A phenylalanine on a surface loop marked the binding site of this target, a cupin type-2 domain-containing protein from Pseudomonadota. Around it lay charged side chains, a small hydrophobic patch on the strands and a proline-rich loop. The binder was a 94-residue helical miniprotein. All structures and effects on binding described here were predicted by computer, and none was measured at the bench.

Target sequence: MAVRSFAVQPNSTESYWQPVPANGFVEVHVSKHRTQTHTPFESGVQEVSVDGFVREHAHSDHEELILVYSGTGAAVIEGEEFPMKPGTTLYLSPREKHKFVNQGTEPLRFFWVLMPGGLSDFFKAIGKPRTGGEPAPAPFPRPDDVGQIEADTVFAKLD

Starting binder, the first template: RRRRSLFDAIERRMSPEDRAAFREFFGPGLRAEQERALRRVLEKGRRSKDGSLTLLDLSDEEAEVLVVIPRVGYRRRPGESLSEFIRRLRDRFQ

The first variant had valine in place of the binder's Asp60. This helix 4 aspartate lay against target Phe53 and Arg55, hydrogen-bonded to the Glu56 backbone and formed a salt bridge with Lys99. Predicted affinity fell, and no reliable binding pose emerged. Valine can make neither polar interaction, which probably explained the loss.

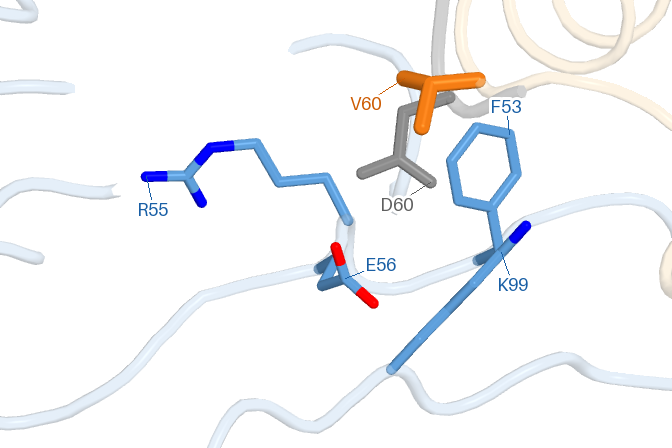
Valine in place of Asp60 near target Phe53, Arg55, Glu56 and Lys99, with the old side chain gray, the new one orange and target residues blue. Only one of the repeated predictions is pictured each time, with dashes for its possible hydrogen bonds; only those that persist from model to model count as bonds in the text.

Two binder mutations came together next: phenylalanine in place of Glu24, which rested on target Pro141, and arginine in place of Ala63, which touched target Phe53. The pair ranked worse than the template and could not be placed with confidence. Either larger side chain might have crowded the interface.

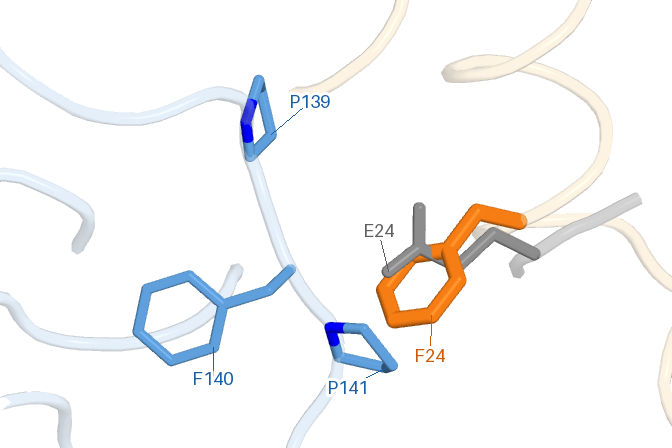
Phenylalanine in place of Glu24, with target Pro139, Phe140 and Pro141.

Glutamine in place of Glu24 changed the same helix 2 contact with target Pro141, this time alone. The variant outperformed the template in silico and replaced it. Gln24 only grazed Pro141, while binder Arg71 gained a hydrogen bond to the backbone of target Val50. Removing a charge beside a nonpolar loop may have helped, though the local contacts did not show why.

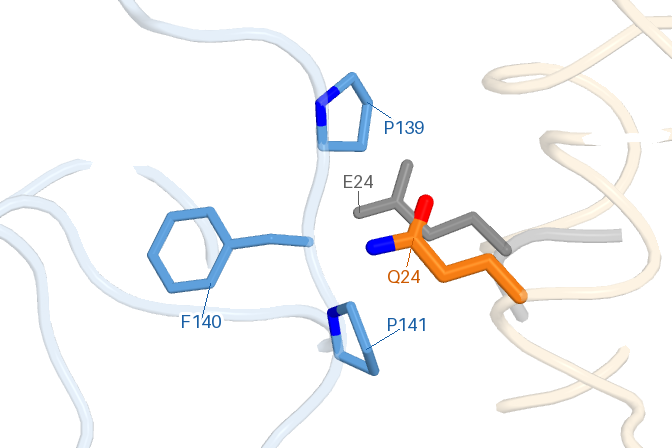
Glutamine in place of Glu24, with target Pro139, Phe140 and Pro141.

The neighboring binder residue, Phe25, nestled among target Val20, Pro139, Phe140 and Pro141. With glutamine in place of Phe25, predicted affinity fell sharply and the pose became uncertain. A flexible amide was presumably a poor substitute for an aromatic ring among these nonpolar side chains.

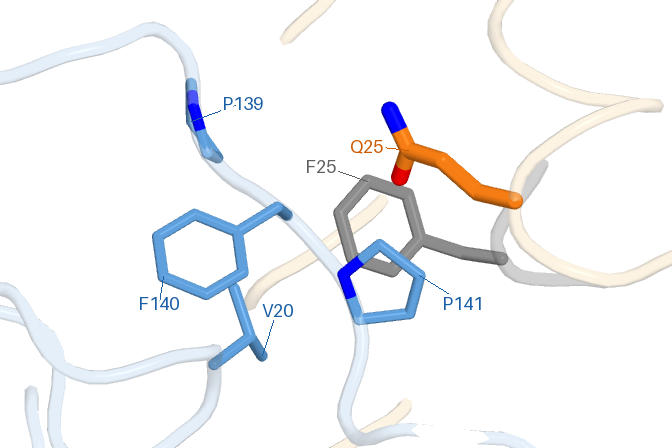
Glutamine in place of Phe25, overlaid on the template's pose, with target Val20, Pro139, Phe140 and Pro141.

Isoleucine in place of Gly29 altered a binder loop residue that had no consistent contact with the target. It ranked far worse, with no dependable pose. Glycine can adopt backbone angles that isoleucine cannot, so the damage may have been to the binder's own shape.

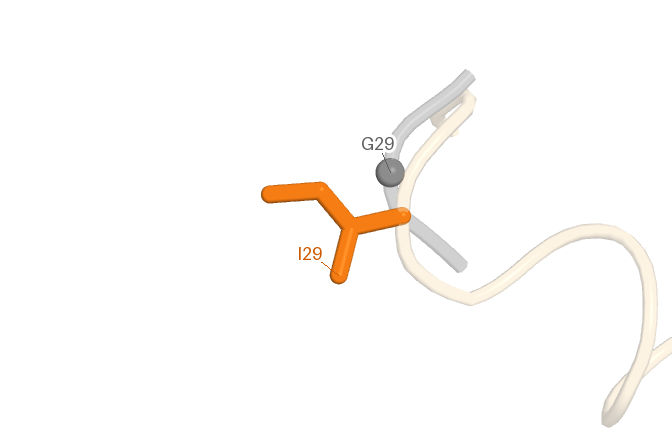
Isoleucine in place of Gly29, with no target residue close enough to show.

In helix 4, threonine in place of Val67 modified a side chain that leaned on target Phe53. This variant underperformed in silico. Thr67 still touched Phe53, suggesting that the cost came from putting a hydroxyl where a methyl group had suited the nonpolar surroundings.

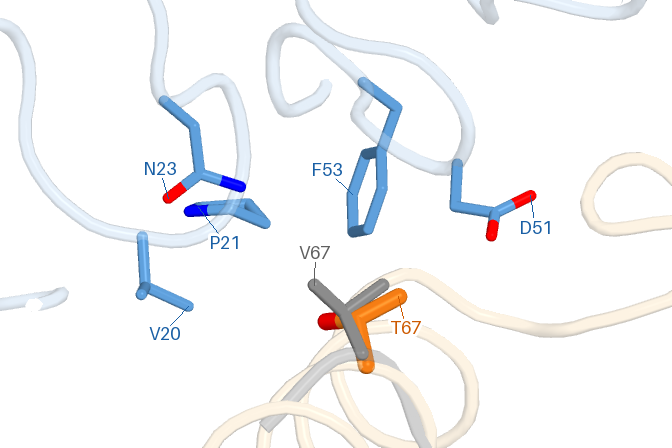
Threonine in place of Val67, with target Val20, Pro21, Asn23, Asp51 and Phe53.

Binder Leu56 reached from a loop to Ala74, Glu81 and Val101 on the target's strands. Isoleucine in place of Leu56 brought a steep fall in predicted affinity, and the complex could not be modelled reliably. The two residues are equal in size, so branching closer to the backbone probably spoiled the fit.

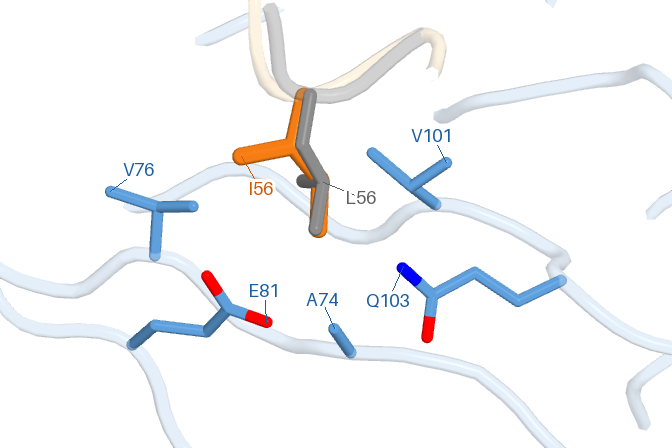
Isoleucine in place of Leu56, with target Ala74, Val76, Glu81, Val101 and Gln103.

Phenylalanine in place of Leu56 presented a ring to the same strand residues. It too ranked far worse and gave no trustworthy pose. Both replacements were hydrophobic, so this patch appeared to require leucine's particular shape.

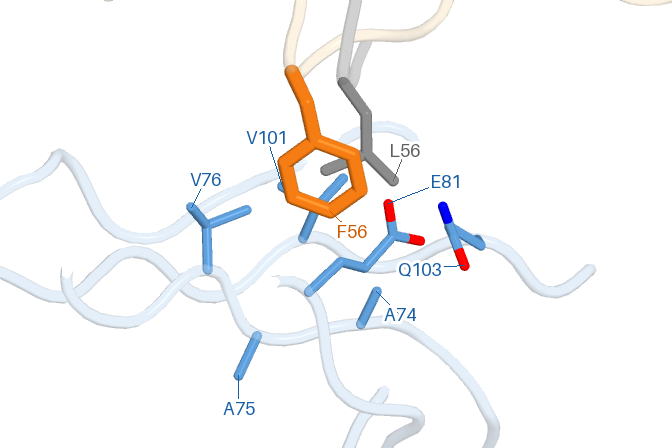
Phenylalanine in place of Leu56, with target Ala74, Ala75, Val76, Glu81, Val101 and Gln103.

The next mutation was leucine in place of Pro70, a helix 4 residue with no lasting target contact. Predicted affinity rose substantially, and this variant became the template. Leu70 lay against target Asp51. The added contact may have contributed, as may the restored backbone hydrogen-bond donor, which proline lacks and a regular helix needs.

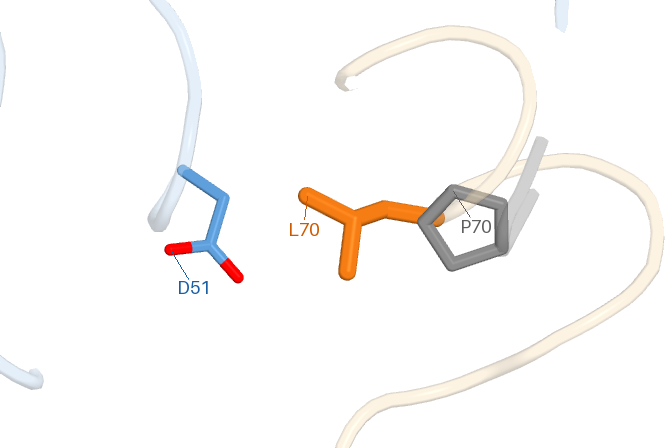
Leucine in place of Pro70, with target Asp51.

Isoleucine in place of Phe7 in helix 1 was combined with leucine in place of Ala21 in helix 2. Neither original binder residue touched the target steadily. The variant ranked better, and both mutations were carried forward. Ile7 stayed clear of the interface, Leu21 reached target Pro139, and binder Gln24 settled onto Pro141. Fuller coverage of the proline-rich loop was a plausible cause, but neither mutation was tested alone.

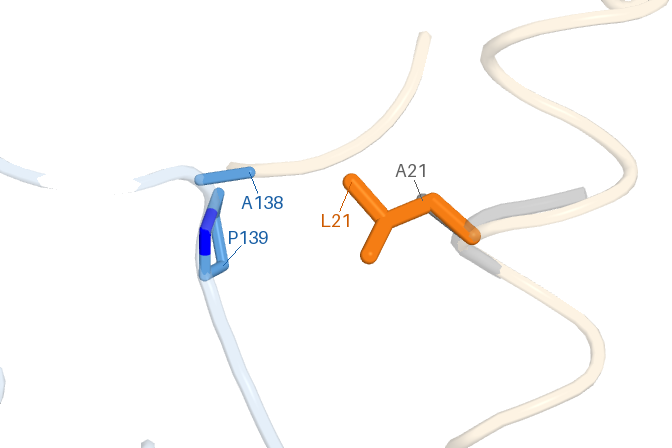
Leucine in place of Ala21, with target Ala138 and Pro139.

Another variant paired tyrosine in place of Phe25, the ring against target Val20 and the proline-rich loop, with glycine in place of Glu64. That glutamate touched target Pro21 and formed salt bridges with Arg55 and Arg142. The combination underperformed heavily in silico. Tyr25 hydrogen-bonded to the backbone of Pro139 and Phe140, but binder Leu21 lost Pro139, and Gly64 merely brushed target Phe53. The lost salt bridges, a glycine-weakened helix or the added hydroxyl could each have been responsible.

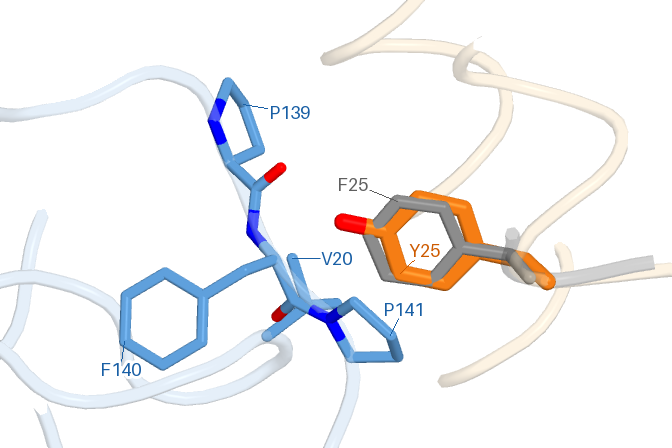
Tyrosine in place of Phe25, with target Val20, Pro139, Phe140 and Pro141.

Glutamine in place of Phe25 was then repeated on the current template, where the ring still met target Val20 and Pro139 through Pro141. Again predicted affinity fell a long way. Gln25 touched Phe140 and Pro141 and hydrogen-bonded to the Pro139 backbone, but it missed Val20, and binder Leu21 came off Pro139. The hydrogen bond apparently could not repay the lost nonpolar packing.

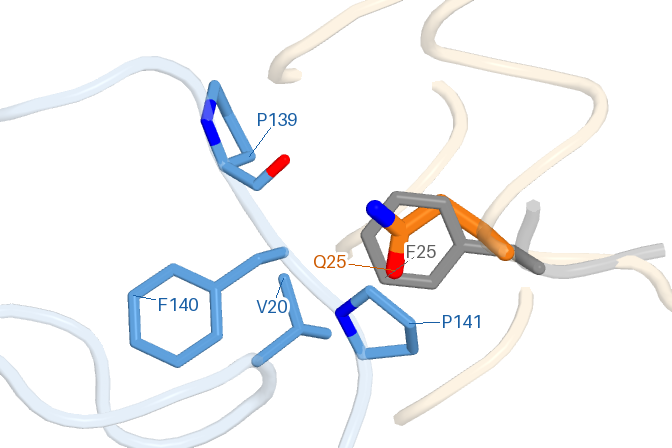
Glutamine in place of Phe25, with target Val20, Pro139, Phe140 and Pro141.

Two binder loop mutations followed: threonine in place of Ser59, which had no regular target partner, and lysine in place of Arg76, which formed a salt bridge with target Asp51. The ranking was essentially unchanged, and the template was kept. Thr59 made no steady contact and Lys76 preserved the bridge, so either positive side chain seemed adequate.

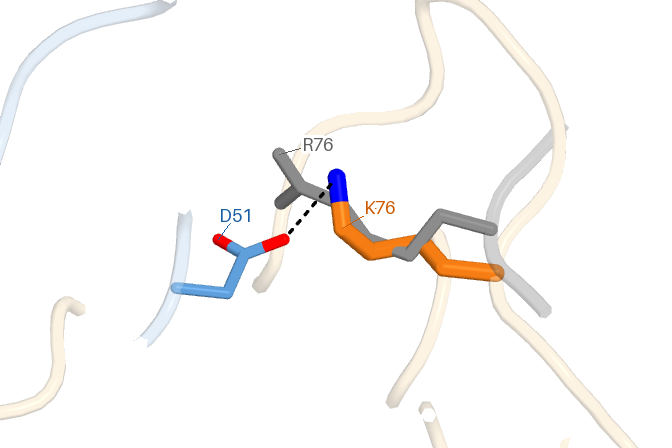
Lysine in place of Arg76, with target Asp51.

Binder Arg71 lay along target Asn23 and hydrogen-bonded both to it and to the Val50 backbone. Asparagine in place of Arg71 left predicted affinity about level and was not adopted. Asn71 kept a hydrogen bond to Asn23, gave up the one to Val50 and touched Pro139, which may have been an even trade.

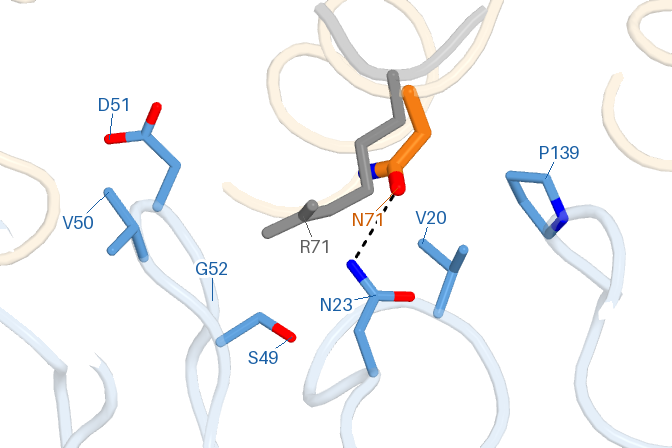
Asparagine in place of Arg71, with target Val20, Asn23, Ser49, Val50, Asp51, Gly52 and Pro139.

Glutamine in place of Phe25 and asparagine in place of Arg71 were then combined, changing the ring at the target's proline-rich loop and the partner of its Asn23 and Val50. This variant ranked far worse. Gln25 retained only Pro141 and a hydrogen bond to the Pro139 backbone. Asn71 touched Pro139 but no longer bonded to Asn23, and binder Leu21 again lost Pro139. Given the single mutations, the glutamine was the likely cause.

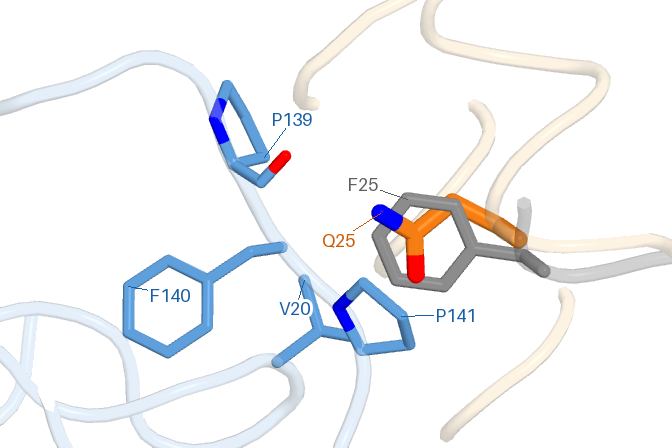
Glutamine in place of Phe25, with target Val20, Pro139, Phe140 and Pro141.

Phenylalanine in place of the binder's Leu53 changed a loop position without stable target contacts. In silico the variant performed on a par with the template, which stayed. The new ring also remained off the target, and binder Leu56 lost its contact with target Ala74 at no evident cost.

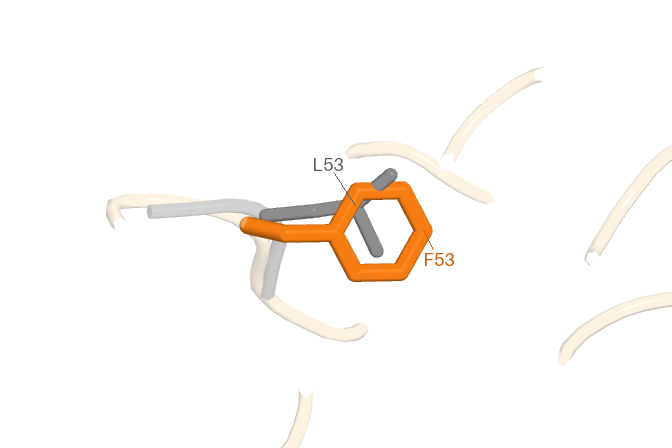
Phenylalanine in place of binder Leu53, with no target residue close enough to show.

Tyrosine in place of Ala63 enlarged the helix 4 methyl group that sat on target Phe53. Predicted affinity fell markedly. Tyr63 touched both Phe53 and Val101, and binder Glu64 also gained contact with Phe53. These extra contacts may have reflected crowding in a space suited to alanine.

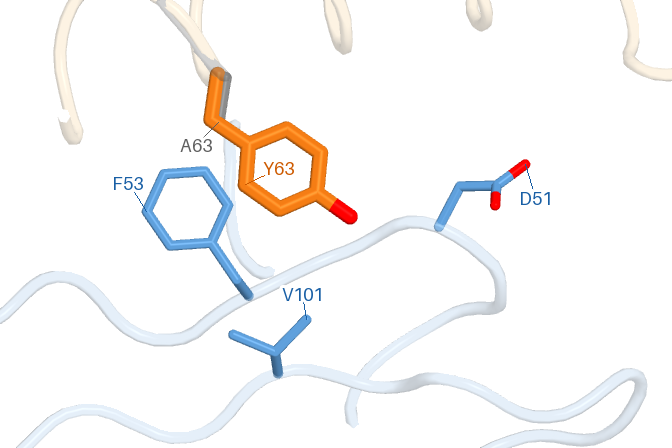
Tyrosine in place of Ala63, with target Asp51, Phe53 and Val101.

Leucine in place of Ala63 set an aliphatic side chain at the same contact with target Phe53. It also underperformed by a wide margin in silico. Leu63 still met Phe53, but binder Asp60 no longer lay against target Arg55. As with tyrosine and the earlier paired arginine, added bulk probably kept the helix from seating closely.

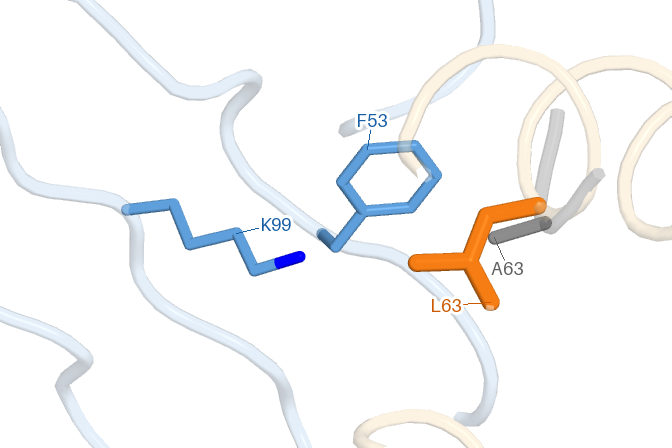
Leucine in place of Ala63, with target Phe53 and Lys99.

The best design overall carried isoleucine in place of Phe7, leucine in place of Ala21, glutamine in place of Glu24 and leucine in place of Pro70. It ranked far better than the starting binder, and its interface was predicted with confidence.

Final binder sequence: RRRRSLIDAIERRMSPEDRALFRQFFGPGLRAEQERALRRVLEKGRRSKDGSLTLLDLSDEEAEVLVVILRVGYRRRPGESLSEFIRRLRDRFQ

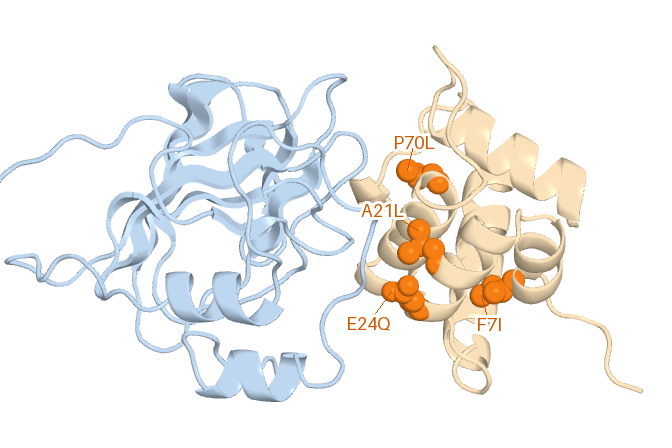
The final complex, with the target pale blue, the binder pale orange and side chains that differ from the start as orange spheres.

The predictions favored a binder that covered target Phe53 closely, with a small alanine at binder position 63 and a nonpolar valine at 67. They also favored shape-matched hydrophobic residues on either side: Phe25 against target Val20 and the proline-rich loop, and Leu56 on the strands. Neutral Gln24 and leucine rather than proline at 70 were preferred, while Leu21 was supported only together with Ile7.

Among the binder's charged residues, Asp60 was favored opposite target Lys99. Glu64 bridged target Arg55 and Arg142, although its contribution was never isolated. Position 76 accepted either arginine or lysine beside target Asp51, and position 71 either arginine or asparagine beside target Asn23. The predictions argued against bulk at 63, polar replacements at 25 and 67, isoleucine or phenylalanine at 56, valine at 60, and isoleucine in place of the loop's Gly29.